A minibinder on the helical surface of rubrerythrin

The binder covers a largely helical surface of rubrerythrin from a Latescibacteria bacterium, where aliphatic and aromatic side chains lie among polar and charged ones.

The target sequence is: MPINFSADEVFEMGMDIERNGEAYYRKAAELSKDAKIKSVFADLMQQEGIHYGIFKSLRDKLPPRATLPTVADPDSEEYLYLDALVKSRLFTNVREAEAVAAKVGSAEEALRAALVFEKDTVLFFQTMKSMTDERLGKSEIDRLIEEEYRHIVRISNLIKELGG

The starting binder, of 70 residues, is: RKMTLEELLEYPPFQELKDELKAILDGDDEDLPKRLEKAFDRFKEAMKKNSDLAKYVPQAFFYIFRFIAQ

Modelled complex:
Amino acid sequence: MPINFSADEVFEMGMDIERNGEAYYRKAAELSKDAKIKSVFADLMQQEGIHYGIFKSLRDKLPPRATLPTVADPDSEEYLYLDALVKSRLFTNVREAEAVAAKVGSAEEALRAALVFEKDTVLFFQTMKSMTDERLGKSEIDRLIEEEYRHIVRISNLIKELGG
Amino acid sequence: RKMTLEELLEYPPFQELKDELKAILDGDDEDLPKRLEKAFDRFKEAMKKNSDLAKYVPQAFFYIFRFIAQ
Repeated sequence: MPINFSADEVFEMGMDIERNGEAYYRKAAELSKDAKIKSVFADLMQQEGIHYGIFKSLRDKLPPRATLPTVADPDSEEYLYLDALVKSRLFTNVREAEAVAAKVGSAEEALRAALVFEKDTVLFFQTMKSMTDERLGKSEIDRLIEEEYRHIVRISNLIKELGG
Repeated sequence: RKMTLEELLEYPPFQELKDELKAILDGDDEDLPKRLEKAFDRFKEAMKKNSDLAKYVPQAFFYIFRFIAQ
């Protein structure tokens, strides 16, 4: 049987992305020695937690038929592609997100790692939006994209302040 | 005739999308979400002009992300 790609599965991936991002920022905040940078990571951590709740609410509001494929995926190619992306780029799980945060040797390295995954997150949400029916939360995905973009701007400005 | 994934990779608008998205992500962050959206929209319109290709739009978007995010 082909694996079907549904709005339920897409929103679950969004929840995973936000949970892993929250774990990254939590660990980065714990390890930060600069009070300003620590505060920024703690704030970003909290915002990722809020975004997790938004995706959960979207998923919980899906009608039963939204578990049916919204895009034909007879060879499961789109699902396998998203799964590989999440596993290779957007942190596979909480433990890997924490490990990346623990490996950075400086505030700048922590910010640059965050910038990479935030940009990948925006690209993923744009892809999700492109596949989402107007009735299935496109405006909420737009809001999430704007909020993740504000993270990119904030992180970029901090990197510039560090002389990078 | 059904277009293969390899044929999609050689389709000029797909290559243009790939190059454009990489430039957007590697460059200045000004209006990044809107610039990404416009790139996706241009590609979708190119694919829709050929009805045989329209069904590959979702695969193309996800496949191109892999090349860019590597």

No design here has been made or assayed, and all structures and binding effects are predictions.

At the start, binder residues 29 to 33 gather around target Y149. Along binder helix 3, L36 and F40 rest on target L123 and Q126, and E37 pairs with target K129. Helix 4 contributes a run of aromatic residues, F61, F62, Y63 and F65. Each step mutates the binder and is compared with the baseline, the best design so far.

The first step changes P to M at position 58 and F to W at position 62. On this prediction, the pair would make binding much weaker. In helix 4, P58 grazes target M131, while F62 sits among target F5, Y81, T127 and M131. The variant has no reliable placement; the larger side chains may crowd this patch, but their effects cannot be separated.

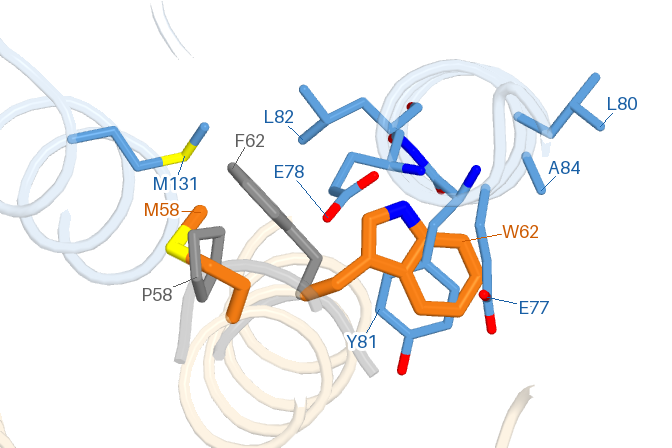
P to M at position 58 and F to W at position 62, overlaid on the earlier pose, with old side chains gray, new ones orange and target residues, including Y81 and M131, blue. The close-ups each come from a single predicted structure, whose polar contacts are dashed; the description keeps to bonds found in a majority of the models.

The variant with F to Y at position 62 and R to K at position 66 shows essentially unchanged predicted binding. The packing of F62 and the faint contact of R66 with target A84 both disappear. Binder L21 and L36 gain contacts with target L123 and V122 respectively, perhaps in compensation. The starting design remains the baseline.

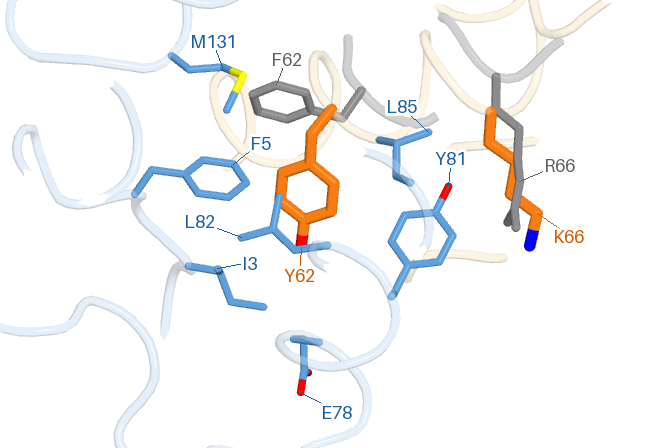
F to Y at position 62 and R to K at position 66, with target F5, Y81 and M131.

If D to I at position 29 and R to K at position 66 were introduced, binding would probably be improved. Loop residue 29 gives up a salt bridge to target K119 and a hydrogen bond to S156, but keeps its backbone bond to target Y149 and now lies against V153 as well as I152. K66 only brushes target Y81 and L85. Nonpolar packing by I29 is a plausible cause, though it is not isolated. Both mutations enter the baseline.

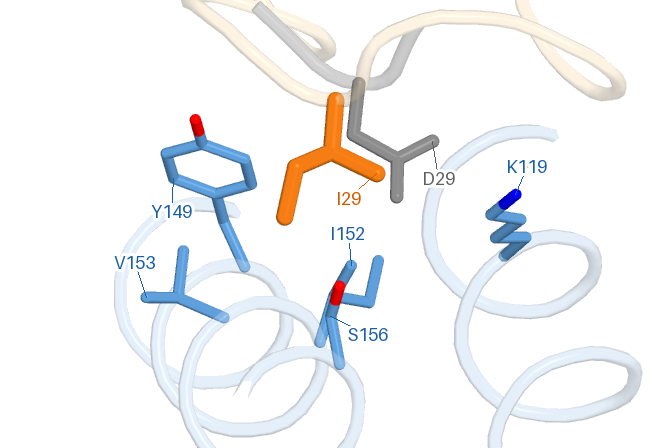
D to I at position 29, with target K119, Y149, I152 and V153.

L to M at position 21 with A to E at position 69: a much worse binder, as modelled. L21 in helix 2 touches target L123, and A69 in helix 4 touches target R89. A glutamate might seem suited to a neighbouring arginine, yet no dependable complex emerges, and the contacts do not reveal why.

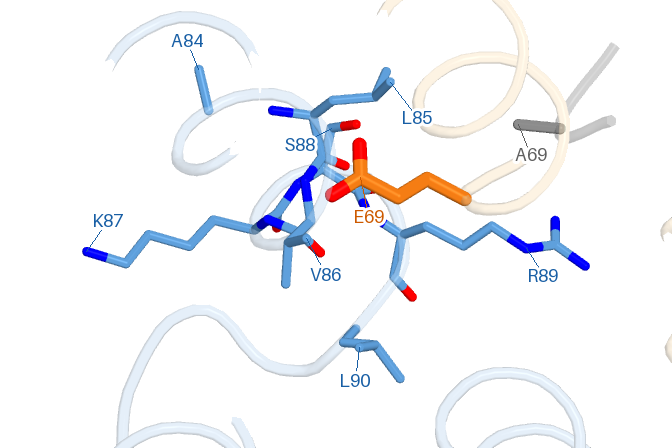
A to E at position 69, overlaid on the earlier pose beside target S88 and R89.

By calculation, L to Y at position 36 and F to H at position 40 would weaken binding greatly. Both original helix 3 residues cover target L123 and Q126, with L36 also reaching target V122 and F40 reaching target T127. The variant cannot be placed with confidence, possibly because burying polar groups in this nonpolar cluster is costly.

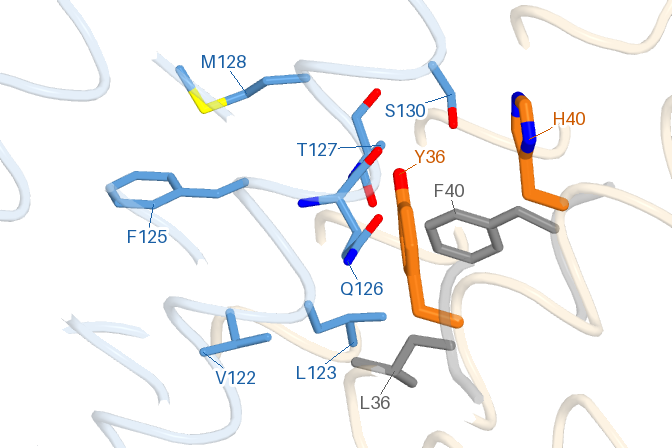
L to Y at position 36 and F to H at position 40, overlaid on the earlier pose near target L123 and Q126.

The variant carrying I to L at position 29 and Y to W at position 63 shows far poorer computed binding. In the baseline, I29 meets target I152 and V153, and Y63 meets target Y81. Both mutations preserve chemical character, so the lack of a credible complex suggests that shape or size matters at one site or both.

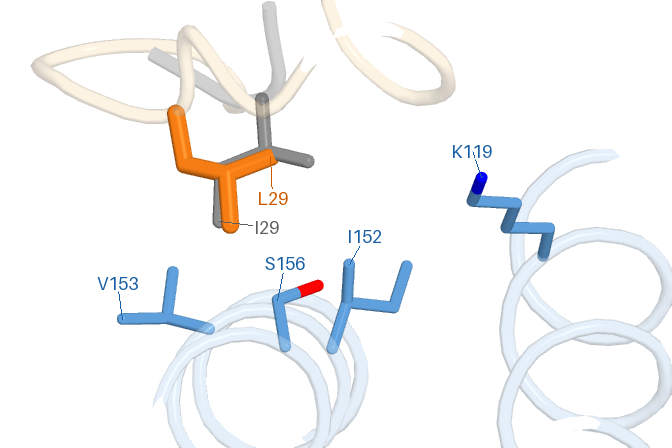
I to L at position 29, with target I152, V153 and S156.

With A to V at position 54 and F to L at position 61, binding is expected to improve. Position 54 makes no lasting target contact in either form. F61 lies on target T127 and S130, whereas L61 meets target Y81 as the binder shifts. Binder F40 gains target M131, K44 hydrogen bonds to the backbone of target S130, and P58 reaches target E77, while F62 leaves target L82 and M131. The smaller leucine may let helix 3 settle closer, although V54 could contribute indirectly. Both mutations are carried forward.

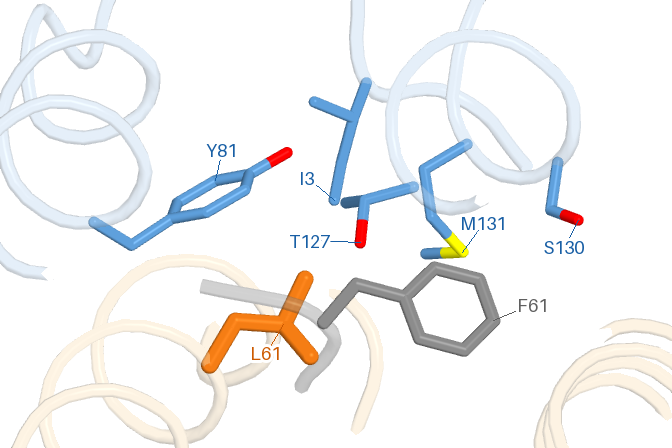
F to L at position 61, with target Y81, T127, S130 and M131.

P to G at position 33 with F to R at position 65: a far weaker predicted binder. P33, near the start of helix 3, fits against target V122, I145 and Y149, and F65 against target Y81, L123 and T127. No trustworthy arrangement is found for the variant. Glycine removes packing surface and arginine brings charge to a mostly nonpolar site, so either could be responsible.

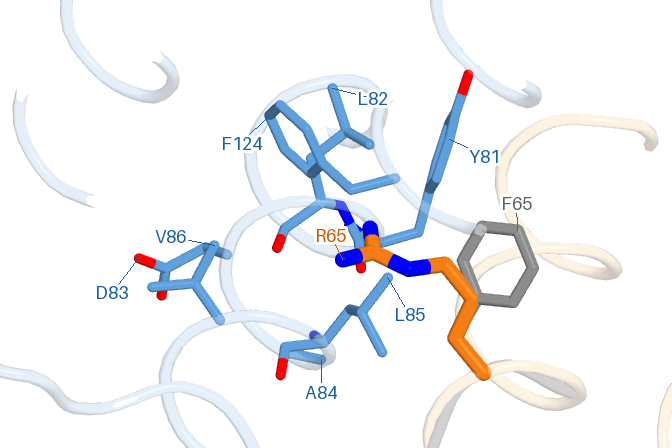
F to R at position 65, overlaid on the earlier pose near target Y81, L85 and F124.

On this prediction, P to Q at position 33 alone would make binding much weaker. Glutamine retains only the contact with target I145. The losses spread, as binder L36 leaves target V122 and Q126 and binder P58 leaves target E77. The compact, rigid proline ring appears both to fill its site and to position the helix.

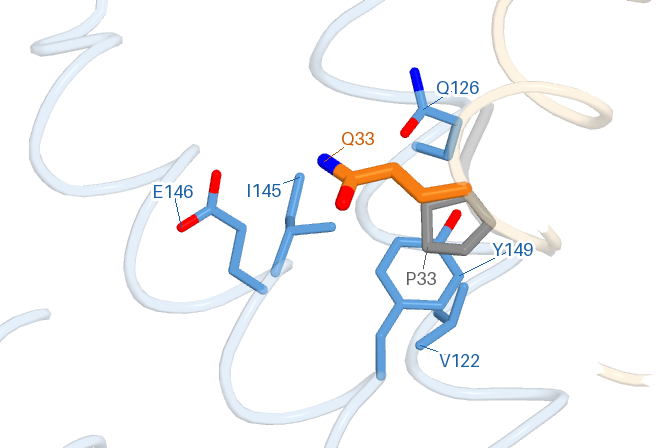
P to Q at position 33, with target V122, I145 and Y149.

The variant combining L to K at position 32 and P to E at position 33 shows much poorer modelled binding. L32 and P33 both lean on target Y149, and their replacements yield no convincing complex. Charged side chains probably suit this patch badly, though losing proline may be sufficient.

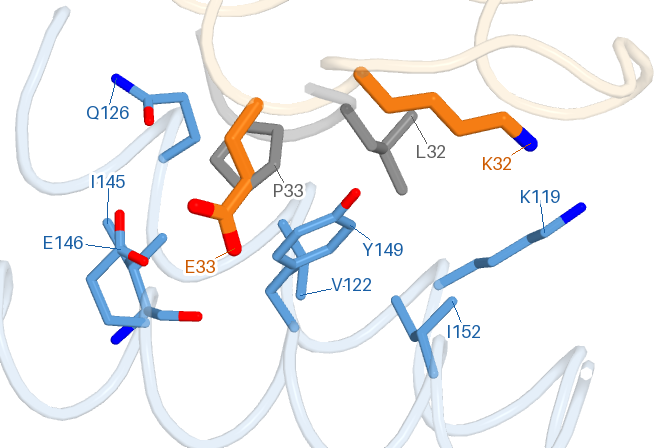
L to K at position 32 and P to E at position 33, overlaid on the earlier pose near target I145 and Y149.

If A to L at position 69 were made, predicted binding would be about the same. Alanine touches target S88 and R89; leucine touches target S88 and D120 and forms a backbone hydrogen bond with R89. This end of helix 4 seems to accept extra bulk without benefit, and the baseline keeps alanine.

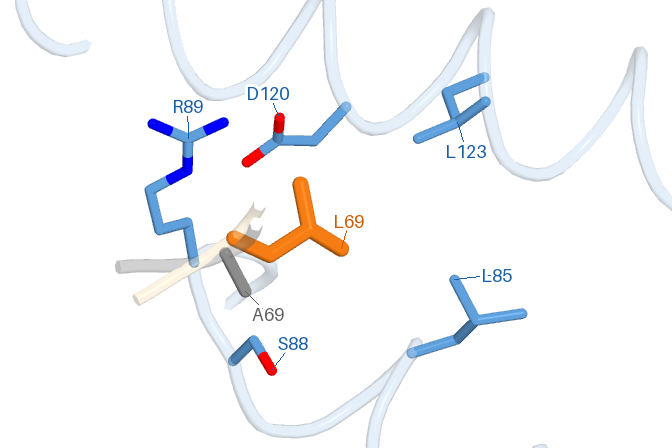
A to L at position 69, with target S88, R89 and D120.

F to H at position 65: a better binder, by prediction. Histidine keeps the packing against target L123 and T127, exchanges Y81 for F124, and adds a hydrogen bond to T127. Binder L25 also gains target L123, and binder V57 gains target P2. A ring that can both pack and hydrogen bond plausibly suits a threonine set among nonpolar residues. H65 joins the baseline.

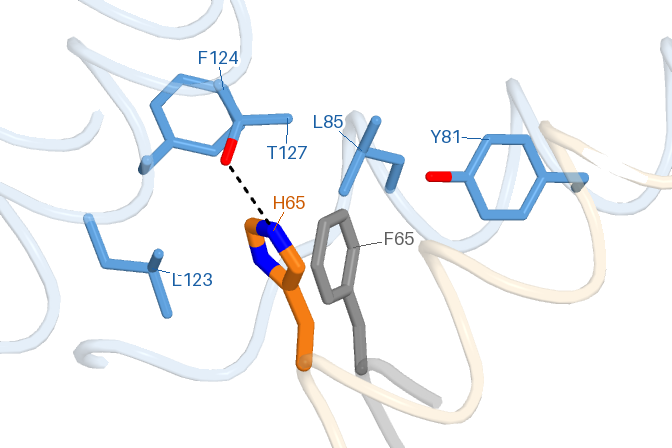
F to H at position 65, with target L123, F124 and T127.

As computed, E to D at position 30 and F to Y at position 62 would make binding far weaker. Loop residue 30 only skims target Y149 in either form. F62 by now rests on target A84, and tyrosine adds target Y81, but the binder shifts. Its F40 loses target S130 and M131, and its F43 also loses M131, suggesting that the cost falls on helix 3.

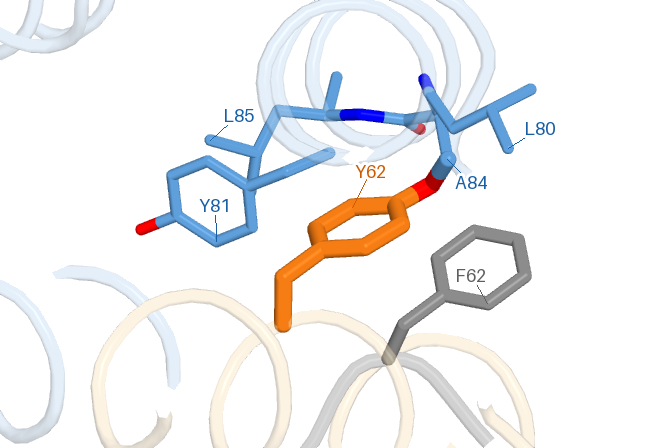
F to Y at position 62, with target Y81 and A84.

The variant with L to M at position 32 and F to Y at position 62 shows much poorer predicted binding. M32 preserves the contact with target Y149, while residue 62 moves from target A84 to S88. The displaced binder gains helix 2 contacts with target L115 and K119. However, L25 loses its backbone bond to target K119 and its packing on L123, and P33 leaves target I145.

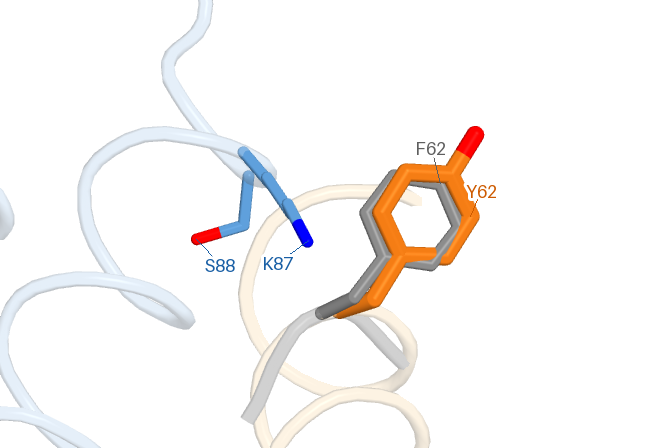
F to Y at position 62 near target K87 and S88, with the old binder overlaid on the new pose.

If F to Y at position 62 were made alone, binding would be expected to suffer severely. With F62 against target A84 the complex is well defined, but with the added hydroxyl it is not. This mutation could therefore account for the two preceding results. Since it is tolerated alongside K66 in the second step, the penalty probably depends on how the binder now sits.

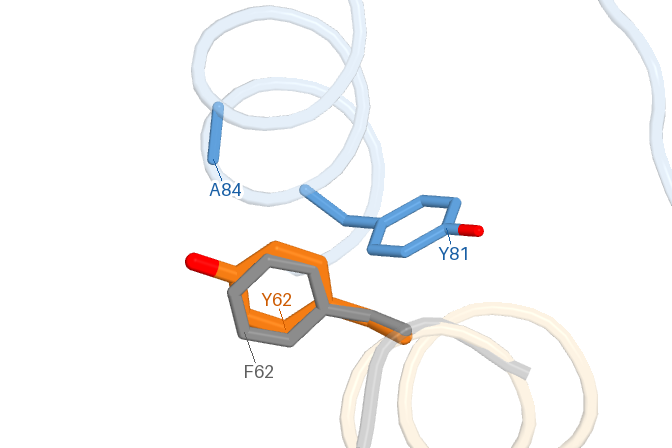
F to Y at position 62, overlaid on the earlier pose beside target Y81 and A84.

I to V at position 29 with F to Y at position 62: a much worse binder in the model. The binder takes a different orientation, with residue 62 on target S88 instead of A84. V29 touches target V153 and S156, but lacks isoleucine's contact with I152 and backbone bond to Y149. With Y62 present, valine itself cannot be judged.

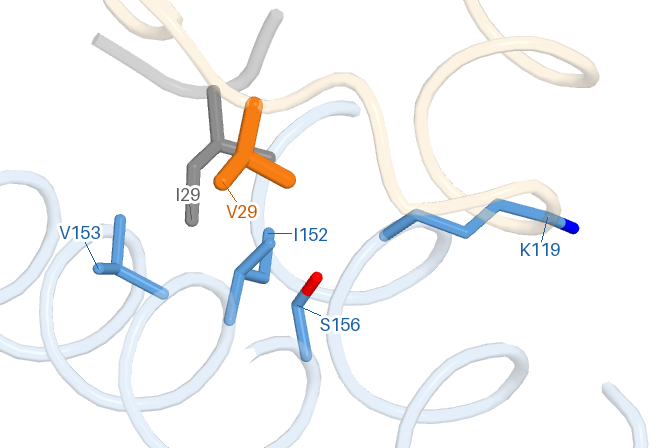
I to V at position 29, with target I152, V153 and S156.

On this prediction, D to N at position 31 and F to Y at position 62 would weaken binding greatly. The backbone bond from D31 to target Y149 is lost, and N31 finds no stable partner. Y62 again lies on target S88 in a different binding arrangement, so the tyrosine may explain the result by itself.

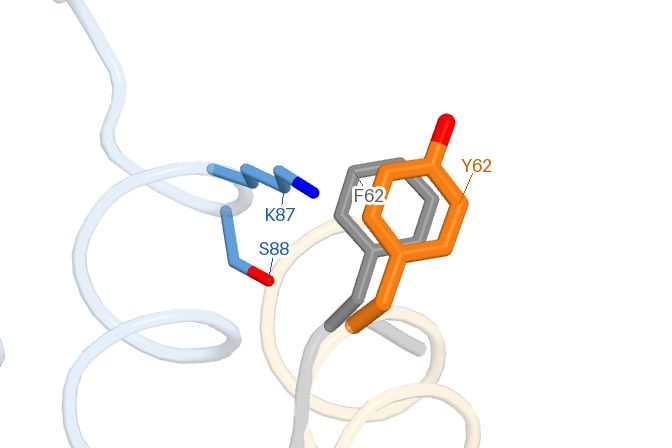
F to Y at position 62 beside target K87 and S88, with the old binder superimposed on the new pose.

The best design overall carries D to I at position 29, A to V at position 54, F to L at position 61, F to H at position 65 and R to K at position 66. It is predicted to bind far better than the starting design, and its interface is modelled with confidence.

Its sequence is: RKMTLEELLEYPPFQELKDELKAILDGDIEDLPKRLEKAFDRFKEAMKKNSDLVKYVPQALFYIHKFIAQ

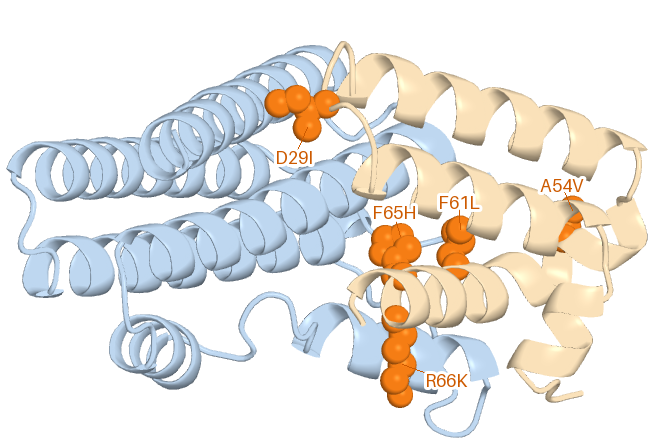
The final complex, with the target pale blue, the binder pale orange and the side chains that differ from the start as orange spheres.

The predictions favor a binder that surrounds target L123 with nonpolar side chains, here L21, L25, L36, F40 and I68, and extends to target M131 through F40 and F43. Around target Y149, they favor a branched nonpolar residue at binder position 29, backbone hydrogen bonds from positions 29 and 31, leucine at 32 and proline at 33. Polar side chains fit where they have a partner: binder H65 with target T127, E37 with target K129, and K44 with the backbone of target S130.

On helix 4, the preferred combination has leucine at 61, introduced together with valine at 54, phenylalanine at 62 and histidine at 65. The clearest mutations to avoid are glutamine at 33 and, in the final arrangement, tyrosine at 62. Charges at 32, 33 or 65, polar rings at 36 and 40, and tryptophan at 62 or 63 also appear unfavorable, as does methionine at 21 with glutamate at 69, although these predictions rest on paired mutations.